The target is an addiction module antidote protein of the HigA family, from Pseudomonadota.

Target sequence: MSIPVEDLPLIDFSDIIDPTADRTPLIHPGEILQEDFLKPLGISQYALAKAIGVSPRRINEIVKGQRGMTTDTALRLAAFFGTDPQSWLNLQNHYDMEQARDVMADILARIPHYERLAA

Starting nanobody, numbered sequentially along the chain: QVQLVESGGGLVQAGGSLRLSCAASGSIGIVIEKGWYRQAPGKERELVAAIDVFRNRKYADSVKGRFTISRDNAKNTVYLQMNSLKPEDTAVYYCNFVLRLGFYPRSGDEDYWGKGTPVTVSS

All structures and outcomes here come from computer prediction, and none has been measured in the laboratory.

## Mutant 1

Q: What does R100->Q do in the binder's CDR3?

A: It is predicted to be harmful. R100 hydrogen-bonds to the backbone of target G82, and with glutamine the binder has no reliable placement. The shorter, neutral side chain may be unable to replace that bond.

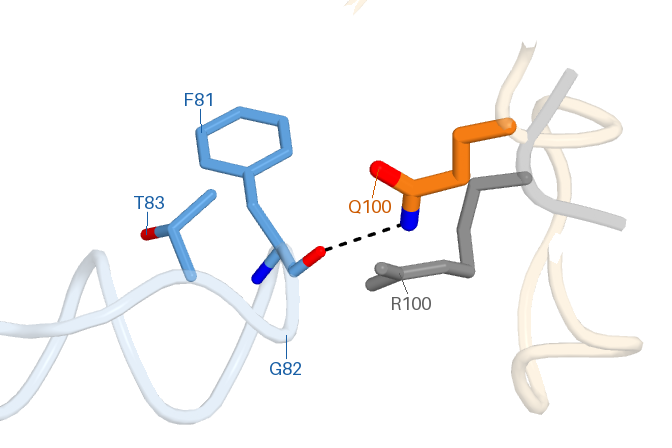
R100->Q near target F81, G82 and T83, with the old side chain gray, the new one orange and target residues blue. In every panel, a dashed line is a polar contact in that particular model; some don't hold up in repeat predictions, and the text doesn't count them.

## Mutant 2

Q: How do S27->R and G29->S fare together in CDR1?

A: The pair is predicted to be harmful. G29 grazes target P40 and L41, whereas S29 makes no lasting contact, and neither residue at 27 does. Losing glycine's flexibility might matter, but the two effects cannot be separated.

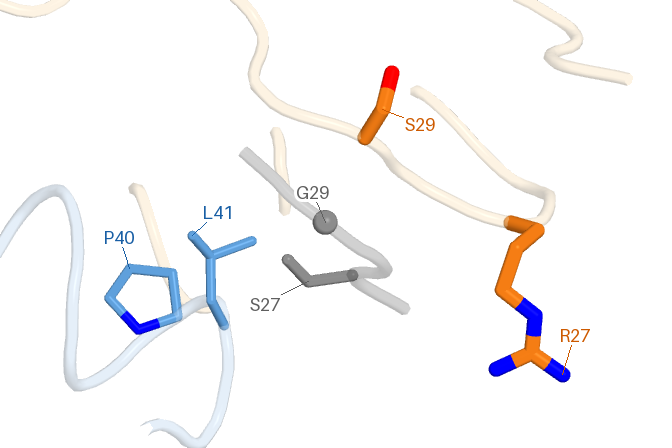
G29->S and S27->R, with target P40 and L41.

## Mutant 3

Q: What follows from V53->P in CDR2?

A: This mutation is predicted to be harmless, with no real gain, so V53 stays. Valine rests against target D36 and F37, proline against F37 alone. As the binder shifts, its N73 meets target P40, while its I30 loses target F37 and its F103 loses target F81. The changes may roughly cancel.

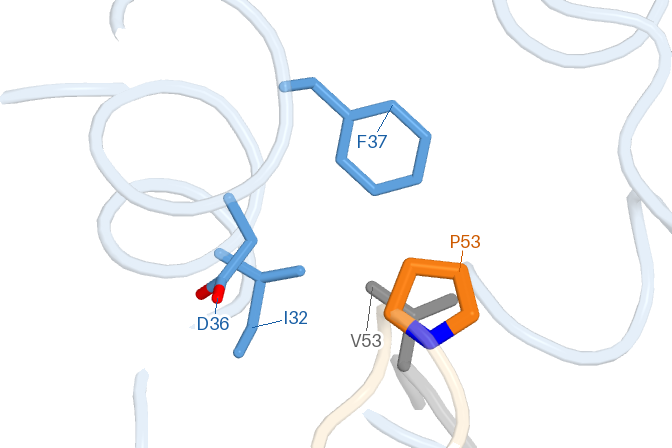
V53->P beside target I32, D36 and F37.

## Mutant 4

Q: What happens with F54->T in CDR2 plus R100->H?

A: The combination is predicted to be very harmful, and no credible complex forms. Binder F54 lies against target T83, S87, W88 and L91, a patch that threonine is probably too small to cover. The hydrogen-bonding R100 is replaced too, so either mutation could contribute.

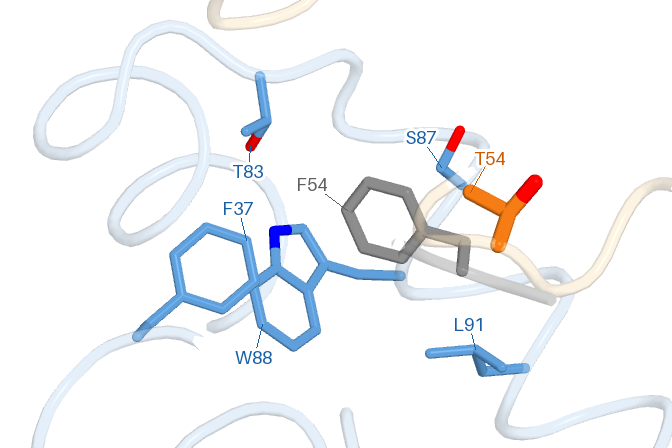
F54->T overlaid on the earlier pose, with target F37, T83, S87, W88 and L91.

## Mutant 5

Q: And F54->L on its own?

A: Leucine is predicted to be very harmful here, leaving the binding mode uncertain. Since it is also nonpolar, the patch around target W88 and L91 seems to need phenylalanine's size or flat shape as well.

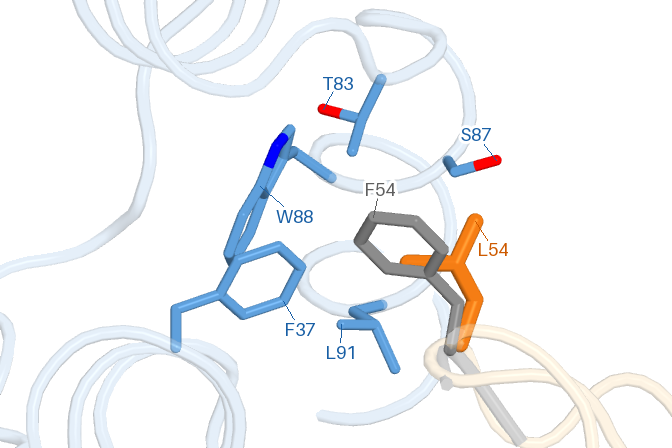
F54->L overlaid on the earlier pose, with target F37, T83, S87, W88 and L91.

## Mutant 6

Q: How does F103->W affect the design?

A: It is predicted to be harmful. Binder F103, in CDR3, sits against the nonpolar target residues L41 and F81. With tryptophan there is no dependable placement, perhaps because the double ring is too bulky for this spot.

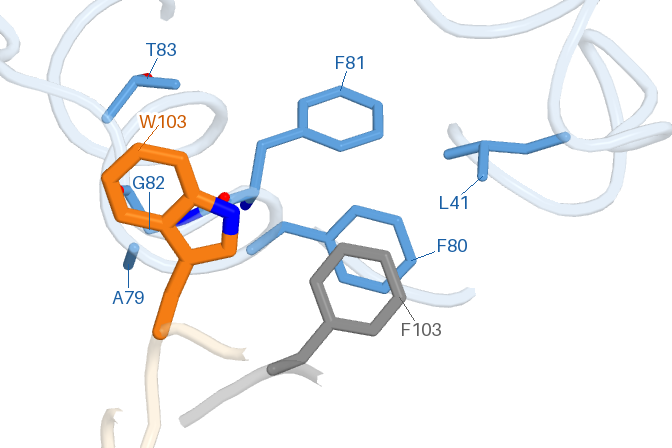
F103->W overlaid on the earlier pose, near target L41, F80 and F81.

## Mutant 7

Q: What comes of combining S27->N, I30->K and F103->N?

A: Together they are predicted to be very harmful, and the binder finds no clear position. S27 has no lasting contact, but CDR1's I30 covers target F37, L41 and F81, sharing the last two with binder F103. Putting charged and polar groups on this oily surface is the likely cost.

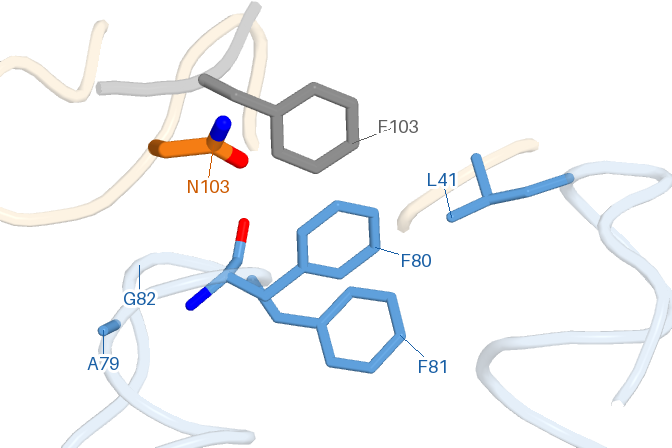
F103->N overlaid on the earlier pose, near target L41, F80 and F81.

## Mutant 8

Q: What is the effect of F54->K?

A: This swap is predicted to be very harmful. A well-defined complex no longer appears. Lysine offers no ring to lay against target W88 and L91, and its charge would probably be costly to bury.

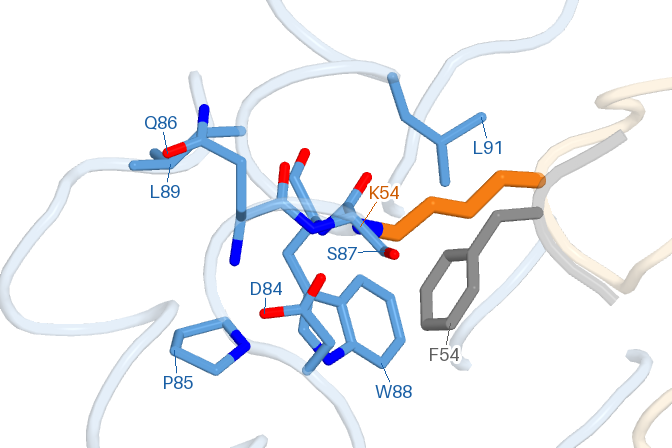
F54->K overlaid on the earlier pose, near target S87, W88 and L91.

## Mutant 9

Q: What does I28->S do in CDR1?

A: It is predicted to be helpful, and this mutant becomes the best design so far. The binder shifts, but neither isoleucine nor serine touches the target consistently, so contacts at this position do not explain the gain.

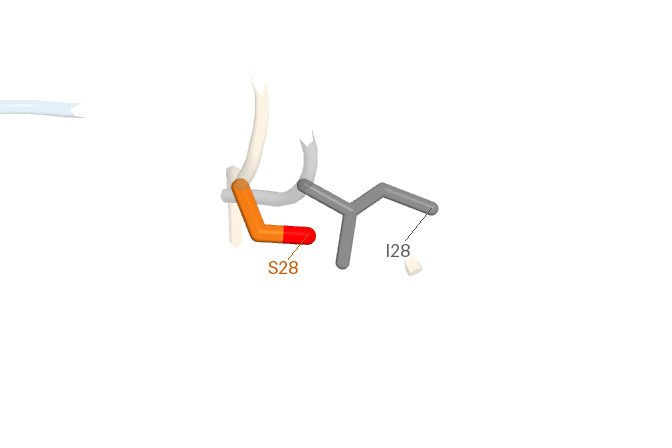
I28->S, with no target residue close enough to draw.

## Mutant 10

Q: With S28 in place, how does N56->D in CDR2 fare?

A: The mutation is predicted to be harmful. N56 has no lasting contact, while D56 just brushes target S87 in a shifted pose. So light a touch gives no clear reason for the loss.

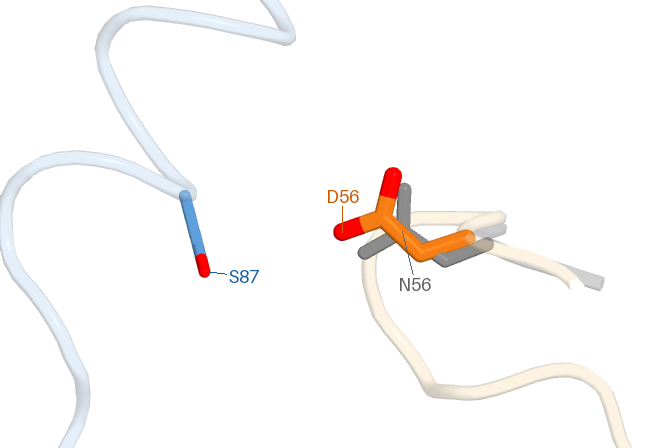
N56->D beside target S87.

## Mutant 11

Q: What if S28->R, R55->L and N56->D come together?

A: The trio is predicted to be helpful, and all three carry forward in the best design so far. CDR2's R55 lies against target I32 and forms a salt bridge with target D36. L55 gives up the bridge but nestles against target I27, I32 and L91, nonpolar residues that suit leucine.

Binder positions 28 and 56 make no lasting contact before or after. The pose moves, and binder R100 loses its hydrogen bond to target G82, so that bond is dispensable here. L55 is a plausible source of the gain, though no mutant tests it alone.

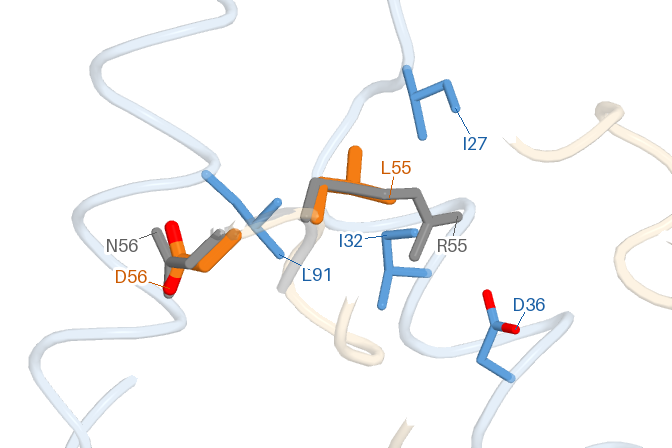
R55->L and N56->D, with target I27, I32, D36 and L91.

## Mutant 12

Q: How does the design respond to F54->Y with F103->I?

A: This pairing is predicted to be very harmful. Binder F54 by now touches target F37 as well as T83, S87, W88 and L91. In a shifted pose, Y54 keeps F37, S87 and W88 and hydrogen-bonds to T83, but loses L91. Binder I103 still meets target L41 and F81. The new bond evidently does not make up for the other changes.

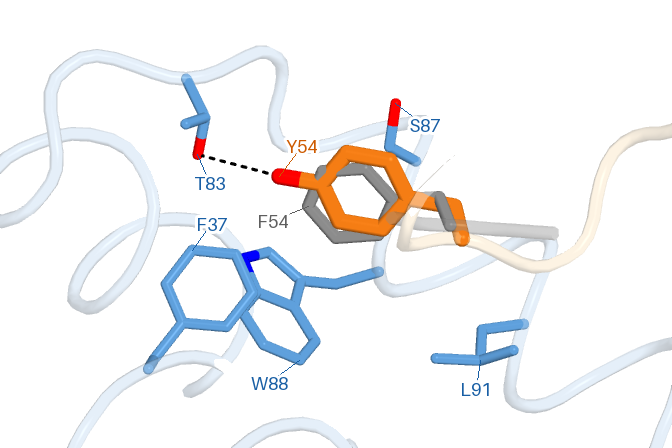
F54->Y among target F37, T83, S87, W88 and L91.

## Mutant 13

Q: What about V53->I, F54->Y and L55->D, side by side in CDR2?

A: The set is predicted to be very harmful, with no trustworthy placement. It adds bulk beside target D36 and F37, a hydroxyl near W88, and a negative charge where leucine met target I27, I32 and L91. Any of these could contribute.

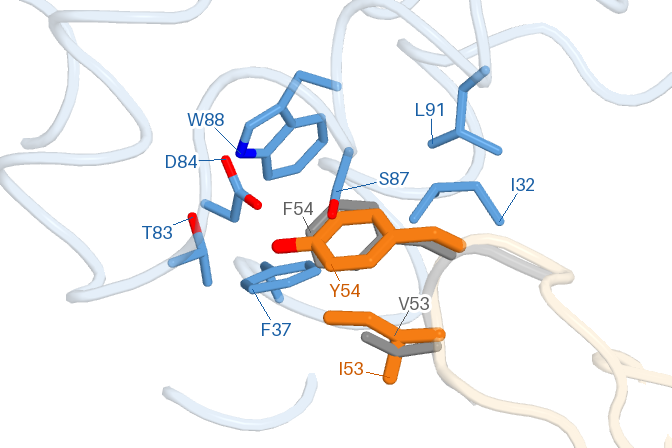
F54->Y and V53->I overlaid on the earlier pose, near target I32, F37, W88 and L91.

## Mutant 14

Q: What results from I30->P plus L55->N?

A: These two are predicted to be very harmful, and the complex becomes uncertain. Binder I30 rests on target F37 and L41, and binder L55 on target I27, I32 and L91. Proline may distort CDR1 and polar asparagine may suit its patch poorly, but their shares are unknown.

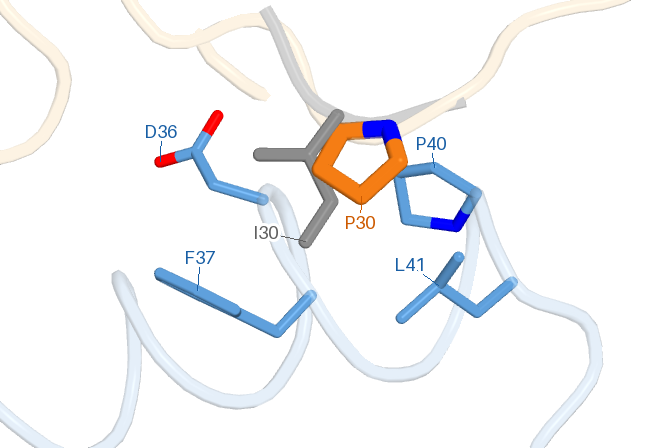
I30->P beside target D36, F37, P40 and L41.

## Mutant 15

Q: What does F54->Y do by itself?

A: Even alone, it is predicted to be very harmful, and the binder has no convincing position. One added hydroxyl is thus enough, and could account for much of the loss in mutants 12 and 13. The site around target W88 and L91 appears to fit phenylalanine closely.

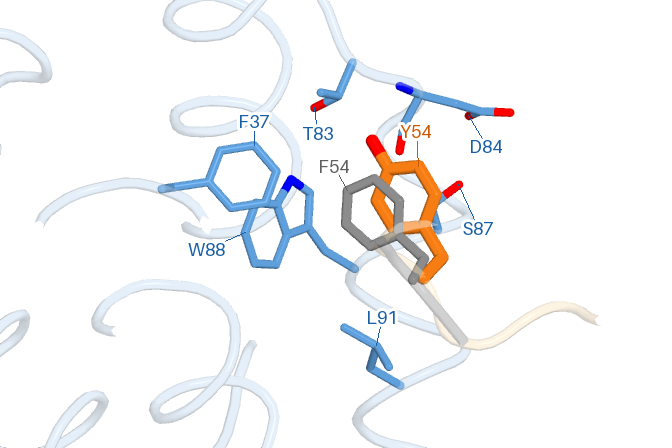
F54->Y overlaid on the earlier pose, with target F37, T83, S87, W88 and L91.

## Mutant 16

Q: How do I30->V and, in CDR3, Y104->G fare?

A: They are predicted to be helpful, and both enter the best design so far. V30 keeps isoleucine's contacts with target F37 and L41. Y104 hydrogen-bonds to the backbone of target A79, whereas G104 has no lasting contact. The binder shifts, and smaller side chains may let it settle better, though neither mutation can be credited alone.

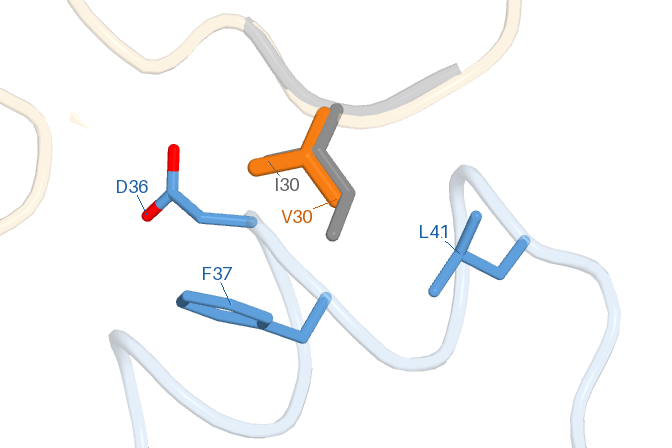
I30->V beside target D36, F37 and L41.

## Mutant 17

Q: What happens with V30->G and R100->Q?

A: The double mutant is predicted to be very harmful, with no reliable binding mode. Glycine removes the side chain covering target F37 and L41, a likely cost. Binder R100 now only skims target G82, but glutamine there was unfavorable in mutant 1, so it may share the blame.

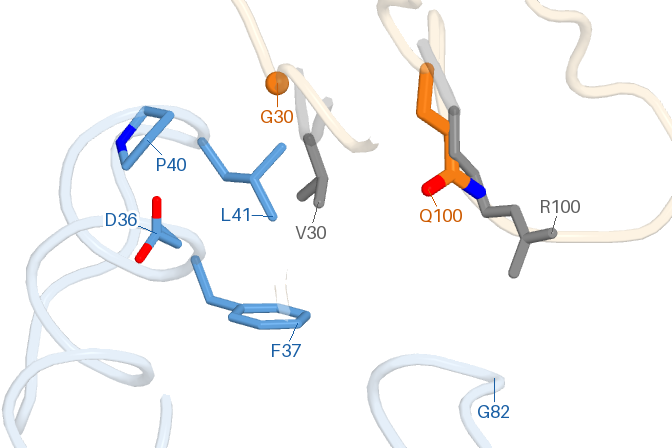
V30->G and R100->Q, with target D36, F37, P40, L41 and G82.

## The resulting design

The best design overall is mutant 16, carrying I28->R, I30->V, R55->L, N56->D and Y104->G relative to the start. It is predicted to be far better than the starting nanobody, with a confidently modelled interface.

Final sequence: QVQLVESGGGLVQAGGSLRLSCAASGSRGVVIEKGWYRQAPGKERELVAAIDVFLDRKYADSVKGRFTISRDNAKNTVYLQMNSLKPEDTAVYYCNFVLRLGFGPRSGDEDYWGKGTPVTVSS

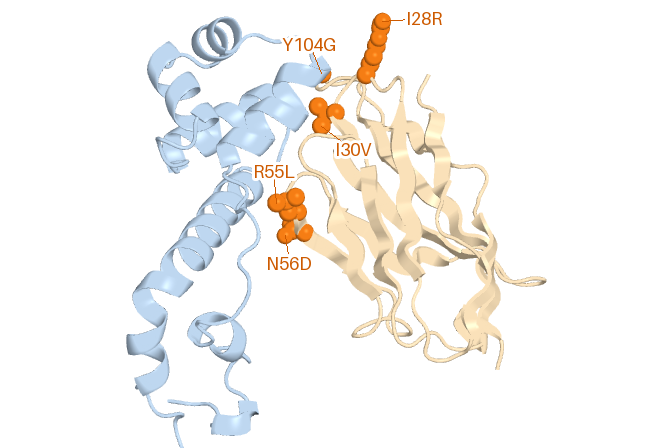
The final complex, with the target pale blue, the binder pale orange and side chains that differ from the start as orange spheres.

## What this target wants

The predictions favor nonpolar side chains of the right size on a largely helical, hydrophobic surface. Binder F54 is central, touching target F37, T83, S87, W88 and L91, and every replacement tried is strongly disfavored, even tyrosine. Beside it, binder L55 covers target I27, I32 and L91, although arginine also works in earlier designs. Binder V53 meets target D36 and F37, and proline is tolerated there.

Target F37 and L41 are best served by a branched nonpolar residue at binder position 30, valine or isoleucine, together with binder F103, which also reaches target F81. Framework R71 supplies a salt bridge to target D36 in both the starting and final designs, though it is never mutated.

The predictions argue against leucine, threonine, lysine or tyrosine at binder position 54, tryptophan at 103 and glutamine at 100. On evidence from combined mutations only, they also disfavor lysine, proline or glycine at 30, aspartate or asparagine at 55, and asparagine at 103. Overall, they favor well-fitted nonpolar contact over added hydrogen bonds.